Side-chain replacements in a minibinder against a DUF192 domain-containing protein

The target is a DUF192 domain-containing protein from Bacillales.

Target sequence: MQLVIRETREVVASEVKEAYTFAKRLKGLMFTGRLPEWTAIHLAPCTSVHTFFMKYAIDVVHMDDQSMVTGVETGLKPGKLGKKFRGTHSIVELPAGTAAKTTLVPGQILVFEKGEI

Starting binder sequence: QQNYTEAELGRFAPLFKKLAKEVLKEDPNLSDDELEAALRSRAEASGDPNLMKAAAVYIRRIKYGEF

Backbone model:
Amino acid sequence: MQLVIRETREVVASEVKEAYTFAKRLKGLMFTGRLPEWTAIHLAPCTSVHTFFMKYAIDVVHMDDQSMVTGVETGLKPGKLGKKFRGTHSIVELPAGTAAKTTLVPGQILVFEKGEI
Amino acid sequence: QQNYTEAELGRFAPLFKKLAKEVLKEDPNLSDDELEAALRSRAEASGDPNLMKAAAVYIRRIKYGEF
Repeated sequence: MQLVIRETREVVASEVKEAYTFAKRLKGLMFTGRLPEWTAIHLAPCTSVHTFFMKYAIDVVHMDDQSMVTGVETGLKPGKLGKKFRGTHSIVELPAGTAAKTTLVPGQILVFEKGEI
Repeated sequence: QQNYTEAELGRFAPLFKKLAKEVLKEDPNLSDDELEAALRSRAEASGDPNLMKAAAVYIRRIKYGEF
């Protein structure tokens, strides 16, 4: 499963870890290691994040219930509350610096795809 | 129920992390409801009001998606 910007076809992550249950979100919260390059965590339902359990900065991508990007927060440092964006329904966490390598902006649609072309 | 400051959440985080690690180590296959109940029960059994508060805060945030 990979994460792609529909409008540009850019690959944002080549692997997506799904955290759609209480237990998976708790286990994701307990993870303190650096996310591997090109790996994302998709948290749903989720309207905001914090980094109090983390040792590394992350990039945070907010999405509405149609998978439209509502906001991008880059380089959220450990021990911080993340920003809130209107309409957020789920969140994708990425290694810090990943969003800067892409054309991610609010209004784009994110698509979860198998890595076949 | 209540909004906690960034400083308060930061103080509660290590308490909750230790609690959750212990619960998951003892039984890594709990259902969502069982896991929530185990976290609350273990915090209550400690008799530590700070741990009970940390559990209540972080369980709510995980349930409602306010990490």

All structures and effects on binding described here are computed predictions, not measurements.

1. The first round replaces I59 in binder helix 3 with methionine (I59M), and predicted affinity is essentially unchanged. Both side chains rest against target F22, which suggests that a flexible nonpolar chain covers this ring about as well as a branched one. The starting design remains the parent sequence.

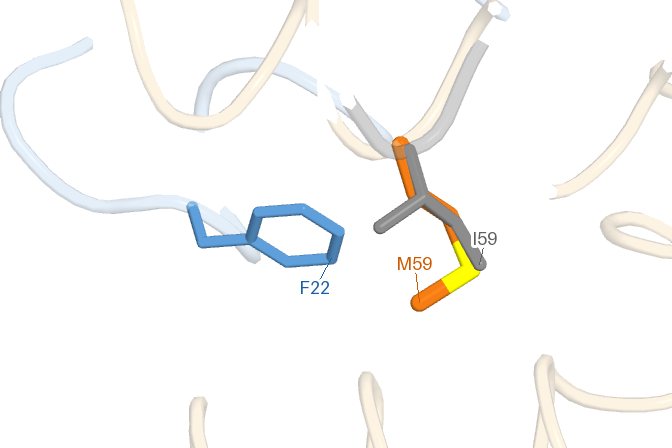
I59M beside target F22, with the old side chain in gray, the new one in orange and the target in blue. Each close-up shows one of several predicted models, with close polar atoms joined by dashes; the discussion ignores those that don't recur across predictions.

2. K63P, also in helix 3, is predicted to be deleterious and is discarded. The lysine lies against target F22, whereas the proline meets target R25, L43 and V49 in a shifted pose. Binder Y64 gains target R25, but binder E36 and I59 lose target F22, and binder Y58 loses target H50. Proline restricts the backbone and lacks an amide hydrogen, so it may distort the end of the helix.

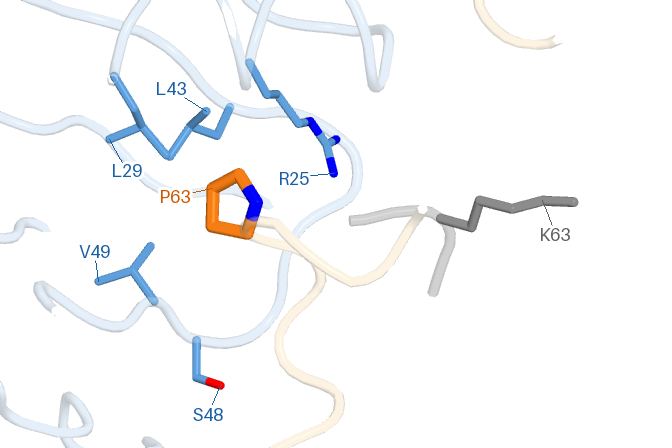
K63P with target R25, L29, L43, S48 and V49, the old binder superposed on the new pose.

3. With K21E in helix 1, predicted affinity stays about level, and the parent sequence is retained. Glutamate contacts target M30 just as lysine does, so charge appears to matter little here.

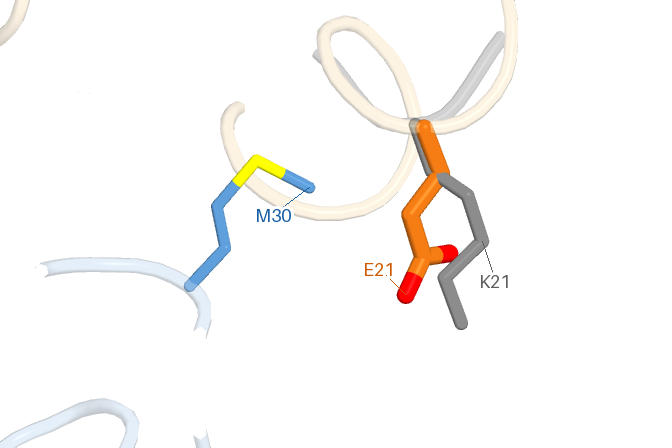
K21E beside target M30.

4. The paired helix 1 replacements F16Y+K17Q decrease predicted affinity and are not kept. Binder Q17 preserves the lysine's contacts with target M30 and F53, while Y16 keeps target L26 but loses F53. A polar hydroxyl may sit poorly on this hydrophobic surface, although the round cannot separate the two replacements.

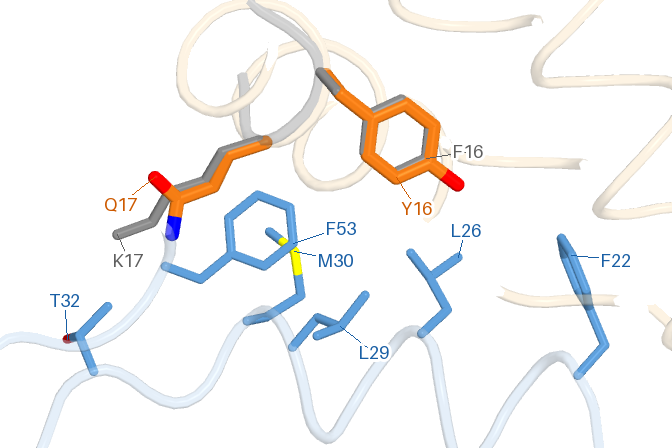
F16Y+K17Q with target F22, L26, L29, M30, T32 and F53.

5. K21Q is predicted to be neutral, leaving the parent sequence as it is. Glutamine also lies against target M30. Positive, negative and uncharged side chains thus fare alike, perhaps because the contact uses the methylene groups they share.

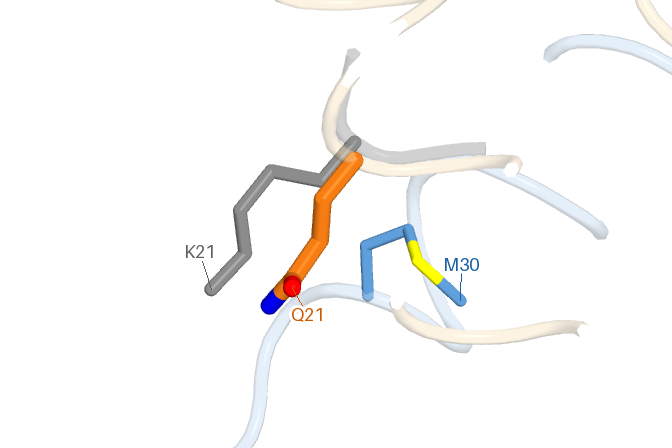
K21Q beside target M30.

6. R61M in helix 3 increases predicted affinity and enters the parent sequence. The arginine only grazes target H50 and L81, and the methionine is similarly peripheral to target L29 and H50, so its own contacts explain little. Elsewhere, binder Y58 gains target L29, and binder F67 gains packing against target H50 and a backbone hydrogen bond to target K84. The benefit may be indirect, with a smaller, uncharged residue letting its neighbors settle.

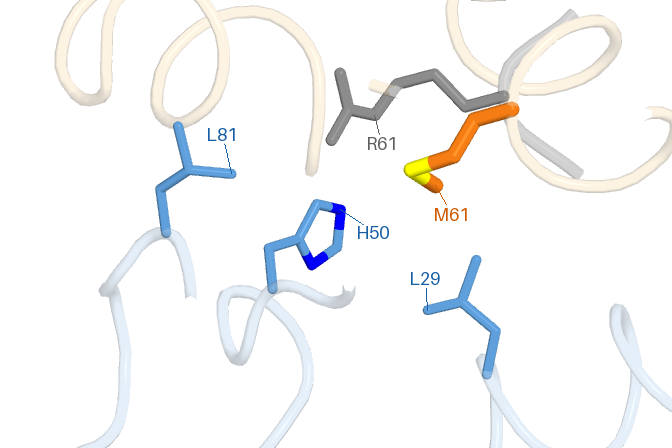
R61M with target L29, H50 and L81.

7. Predicted affinity decreases sharply with F16L, which is rejected. Binder F16 spans target L26 and F53, whereas leucine reaches only F53. Binder A20 picks up target L26 without making good the loss. Hydrophobicity alone seems insufficient here, and the reach of the aromatic ring probably matters.

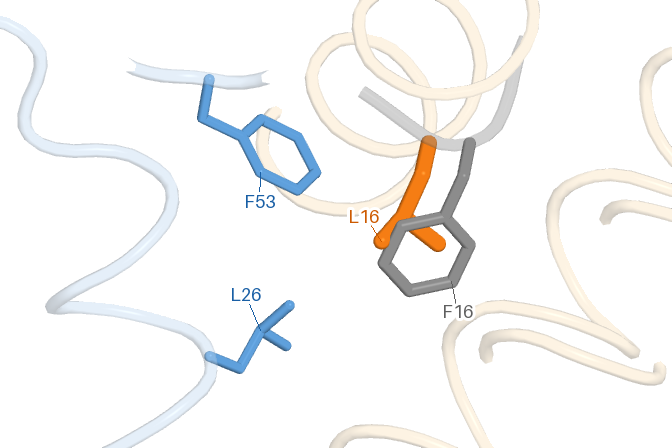
F16L with target L26 and F53.

8. I59L+G65H is predicted to be deleterious, and neither replacement is carried forward. Binder L59 has little contact with target F22, while H65, in the terminal loop, keeps the backbone hydrogen bonding to target T47 and adds packing on target P45 and C46. Other gains include a salt bridge from binder E66 to target K84. However, binder Y58 loses target L29 and its hydrogen bond to target H50, and binder I62 loses its backbone hydrogen bond to target R25. Either poorer coverage of F22 or the loss of glycine's flexibility could be responsible.

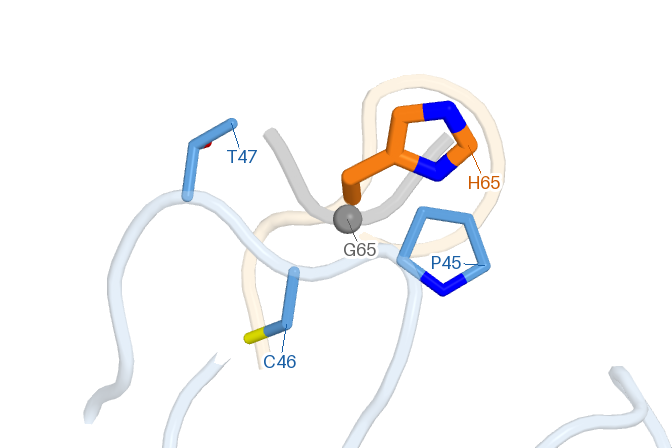
G65H with target P45, C46 and T47.

9. Combining E6F+K63I decreases predicted affinity, so the parent sequence stands. In helix 1, F6 still contacts target F52, K80 and L81, but cannot accept the hydrogen bond that glutamate receives from the L81 backbone. Binder I63 stays on target F22 without the backbone hydrogen bond to target R25, and binder L9 loses target L81. The missing polar contacts are a plausible cause, though neither replacement is tested alone.

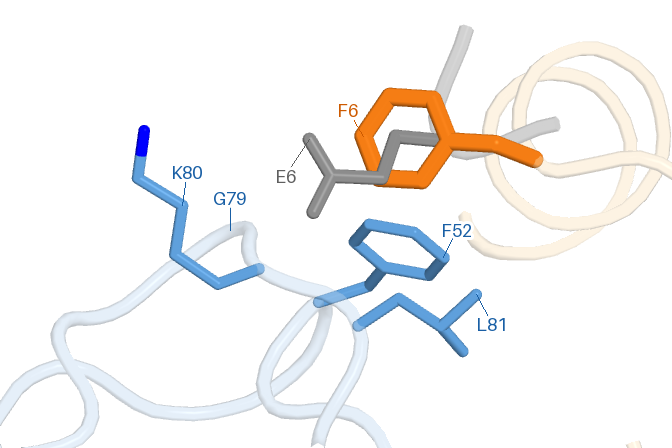
E6F with target F52, G79, K80 and L81.

10. Y58F in helix 3 is predicted to be beneficial and joins R61M in the parent sequence. Removing the hydroxyl gives up a hydrogen bond to target H50, yet the ring still packs against target H50 and F53 and exchanges target L29 for F52. Binder A20 and L39 both gain target L26. The hydrogen bond may not have repaid the cost of burying a hydroxyl among aromatic residues.

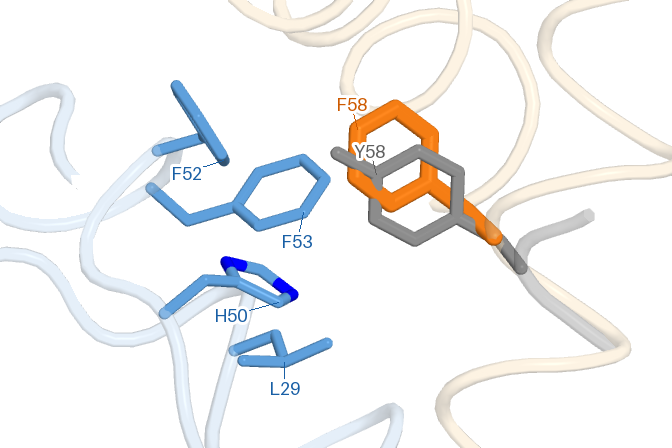
Y58F with target L29, H50, F52 and F53.

11. D32E, in helix 2, decreases predicted affinity and is set aside. Both carboxylates form hydrogen bonds with the backbone of target F22 and A23, at the start of a target helix, but packing moves from F22 to A23. The shorter aspartate may cap that helix with better geometry, although the contacts differ only modestly.

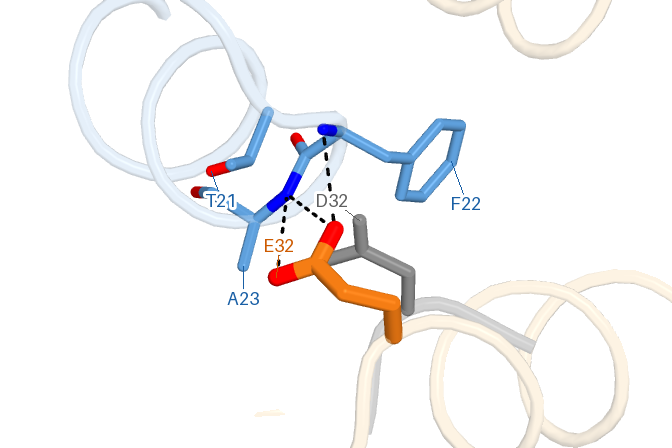
D32E with target T21, F22 and A23.

12. Predicted affinity increases with K21M+F67Q, and both replacements pass into the parent sequence. Binder M21 keeps target M30 and extends to target F31, a nonpolar pair suited to methionine. At the binder's C-terminus, F67 lies on target S48 and V49, with backbone hydrogen bonds to target S48 and K84. Q67 instead packs against target R25, L29 and L43, bonds through its side chain to the R25 backbone, and bonds through its own backbone to target S48 and H50. The gain could come from wider hydrophobic coverage, a better anchored terminus, or both.

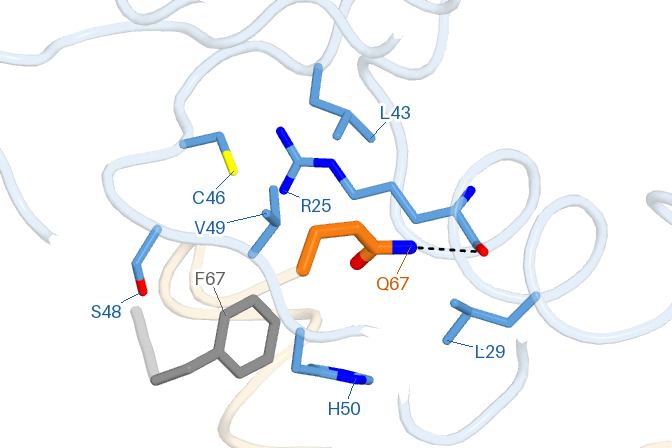
F67Q with target R25, L29, L43, C46, S48, V49 and H50, the old binder superposed on the new pose.

13. K17F is predicted to be strongly deleterious and is dropped. Lysine lies across target M30 and F53, whereas phenylalanine touches only M30. Despite some gains elsewhere, binder E36 loses target F22, binder L39 loses target L26, and binder G65 loses its backbone pairing with target S48. A slender, flexible chain probably fits here where a rigid ring cannot.

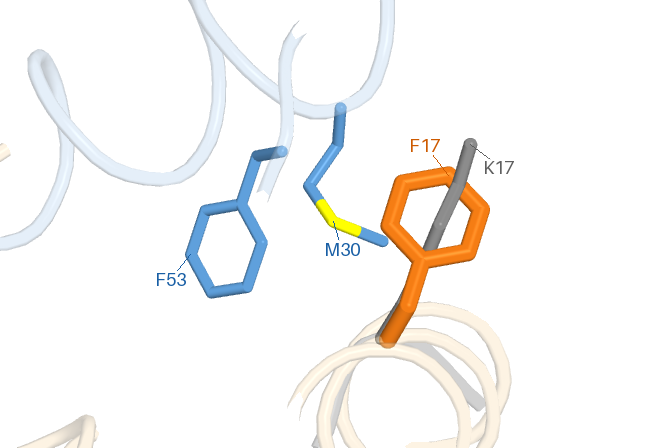
K17F with target M30 and F53.

14. I62G in helix 3 decreases predicted affinity, and isoleucine is retained. Its side chain sits among target F22, R25, L26 and L29, while glycine keeps only the backbone hydrogen bond to R25. Binder A20 and L39 also lose target L26. The vacated hydrophobic site is the likely cause, and glycine may weaken the helix as well.

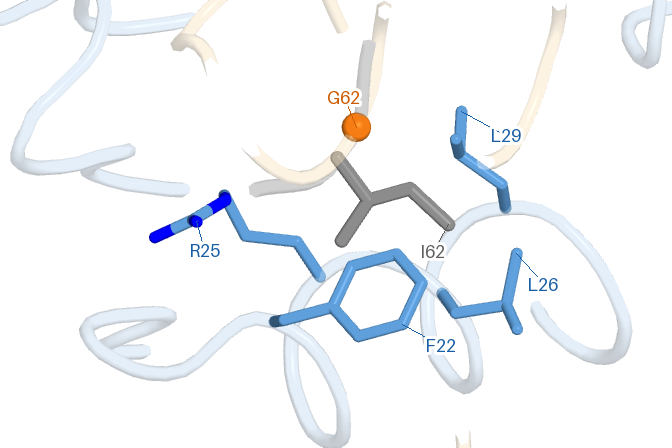
I62G with target F22, R25, L26 and L29.

15. The helix 2 charge reversal E36K is predicted to be deleterious and is not adopted. Either residue packs against target F22, so the direct contact does not explain the result. Among several changes elsewhere, binder K63 loses target F22 and binder I62 loses its backbone hydrogen bond to target R25. The new positive charge might repel binder K63, but this is conjecture.

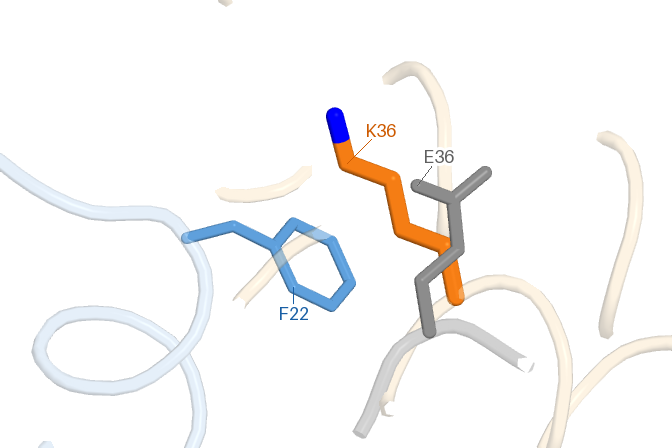
E36K beside target F22.

16. E66Y, in the terminal loop, has no appreciable effect on predicted affinity, and the parent sequence is kept. Glutamate only brushes target S48, V49 and H50, whereas Y66 lies against target L81 and makes backbone hydrogen bonds to target S48 and K84. Binder G65 meanwhile loses its backbone pairing with target T47 and S48, so gains and losses may cancel.

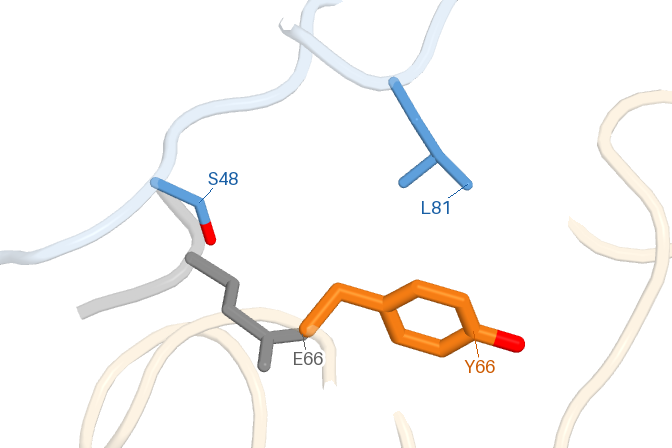
E66Y with target S48 and L81, the old binder superposed on the new pose.

17. F16M brings a large decrease in predicted affinity and is discarded. Like leucine, methionine retains target F53 but loses target L26. Binder G65 also loses its backbone pairing with target T47, and binder Q67 releases target R25. Every variant tried at binder position 16 breaks the bridge between L26 and F53, which suggests that phenylalanine has the shape to span them.

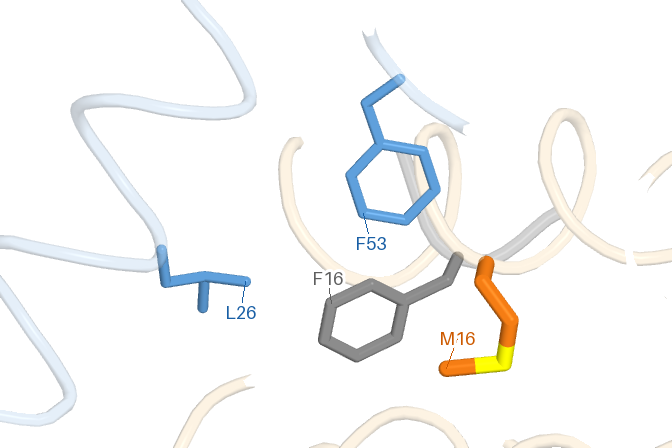
F16M with target L26 and F53.

The best design is the one from round 12, carrying K21M+Y58F+R61M+F67Q. Its predicted affinity is far higher than that of the starting design, and its interface is modelled with confidence.

Final binder sequence: QQNYTEAELGRFAPLFKKLAMEVLKEDPNLSDDELEAALRSRAEASGDPNLMKAAAVFIRMIKYGEQ

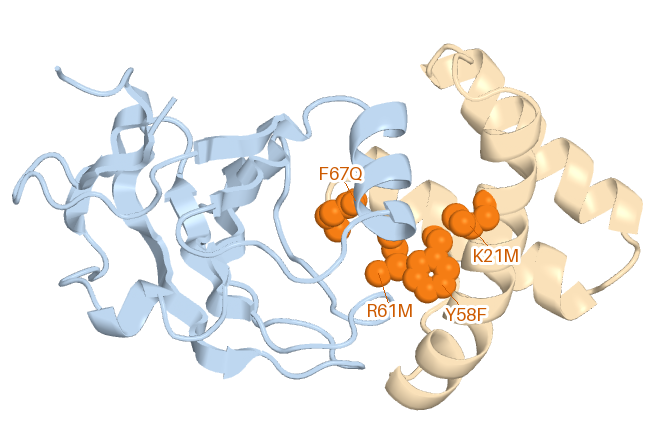
The final complex, with the target in pale blue, the binder in pale orange and the side chains that differ from the start as orange spheres.

The predictions favor a binder that covers the target's hydrophobic surface at F22, L26, L29, M30, F52 and F53 with closely fitted side chains. The clearest preferences on the binder are phenylalanine at 16, bridging target L26 and F53, a long flexible chain such as lysine at 17, and a substantial aliphatic residue such as isoleucine at 62. Phenylalanine is preferred to tyrosine at 58, and methionine to arginine at 61. Binder L9, A13, A20, L24, L35 and L39 complete the nonpolar face, although none is varied.

Around this core, the predictions favor polar contacts with the target backbone. Aspartate suits binder position 32, where it meets target F22 and A23. Binder E6, G65 and Q67 also bond to the target backbone, but the support for them, as for M21, comes only from paired replacements. Binder positions 21, 59 and 66 each tolerate some change.

The replacements to avoid, by these predictions, are leucine or methionine at binder position 16, phenylalanine at 17, a longer acid at 32, lysine at 36, glycine at 62 and proline at 63.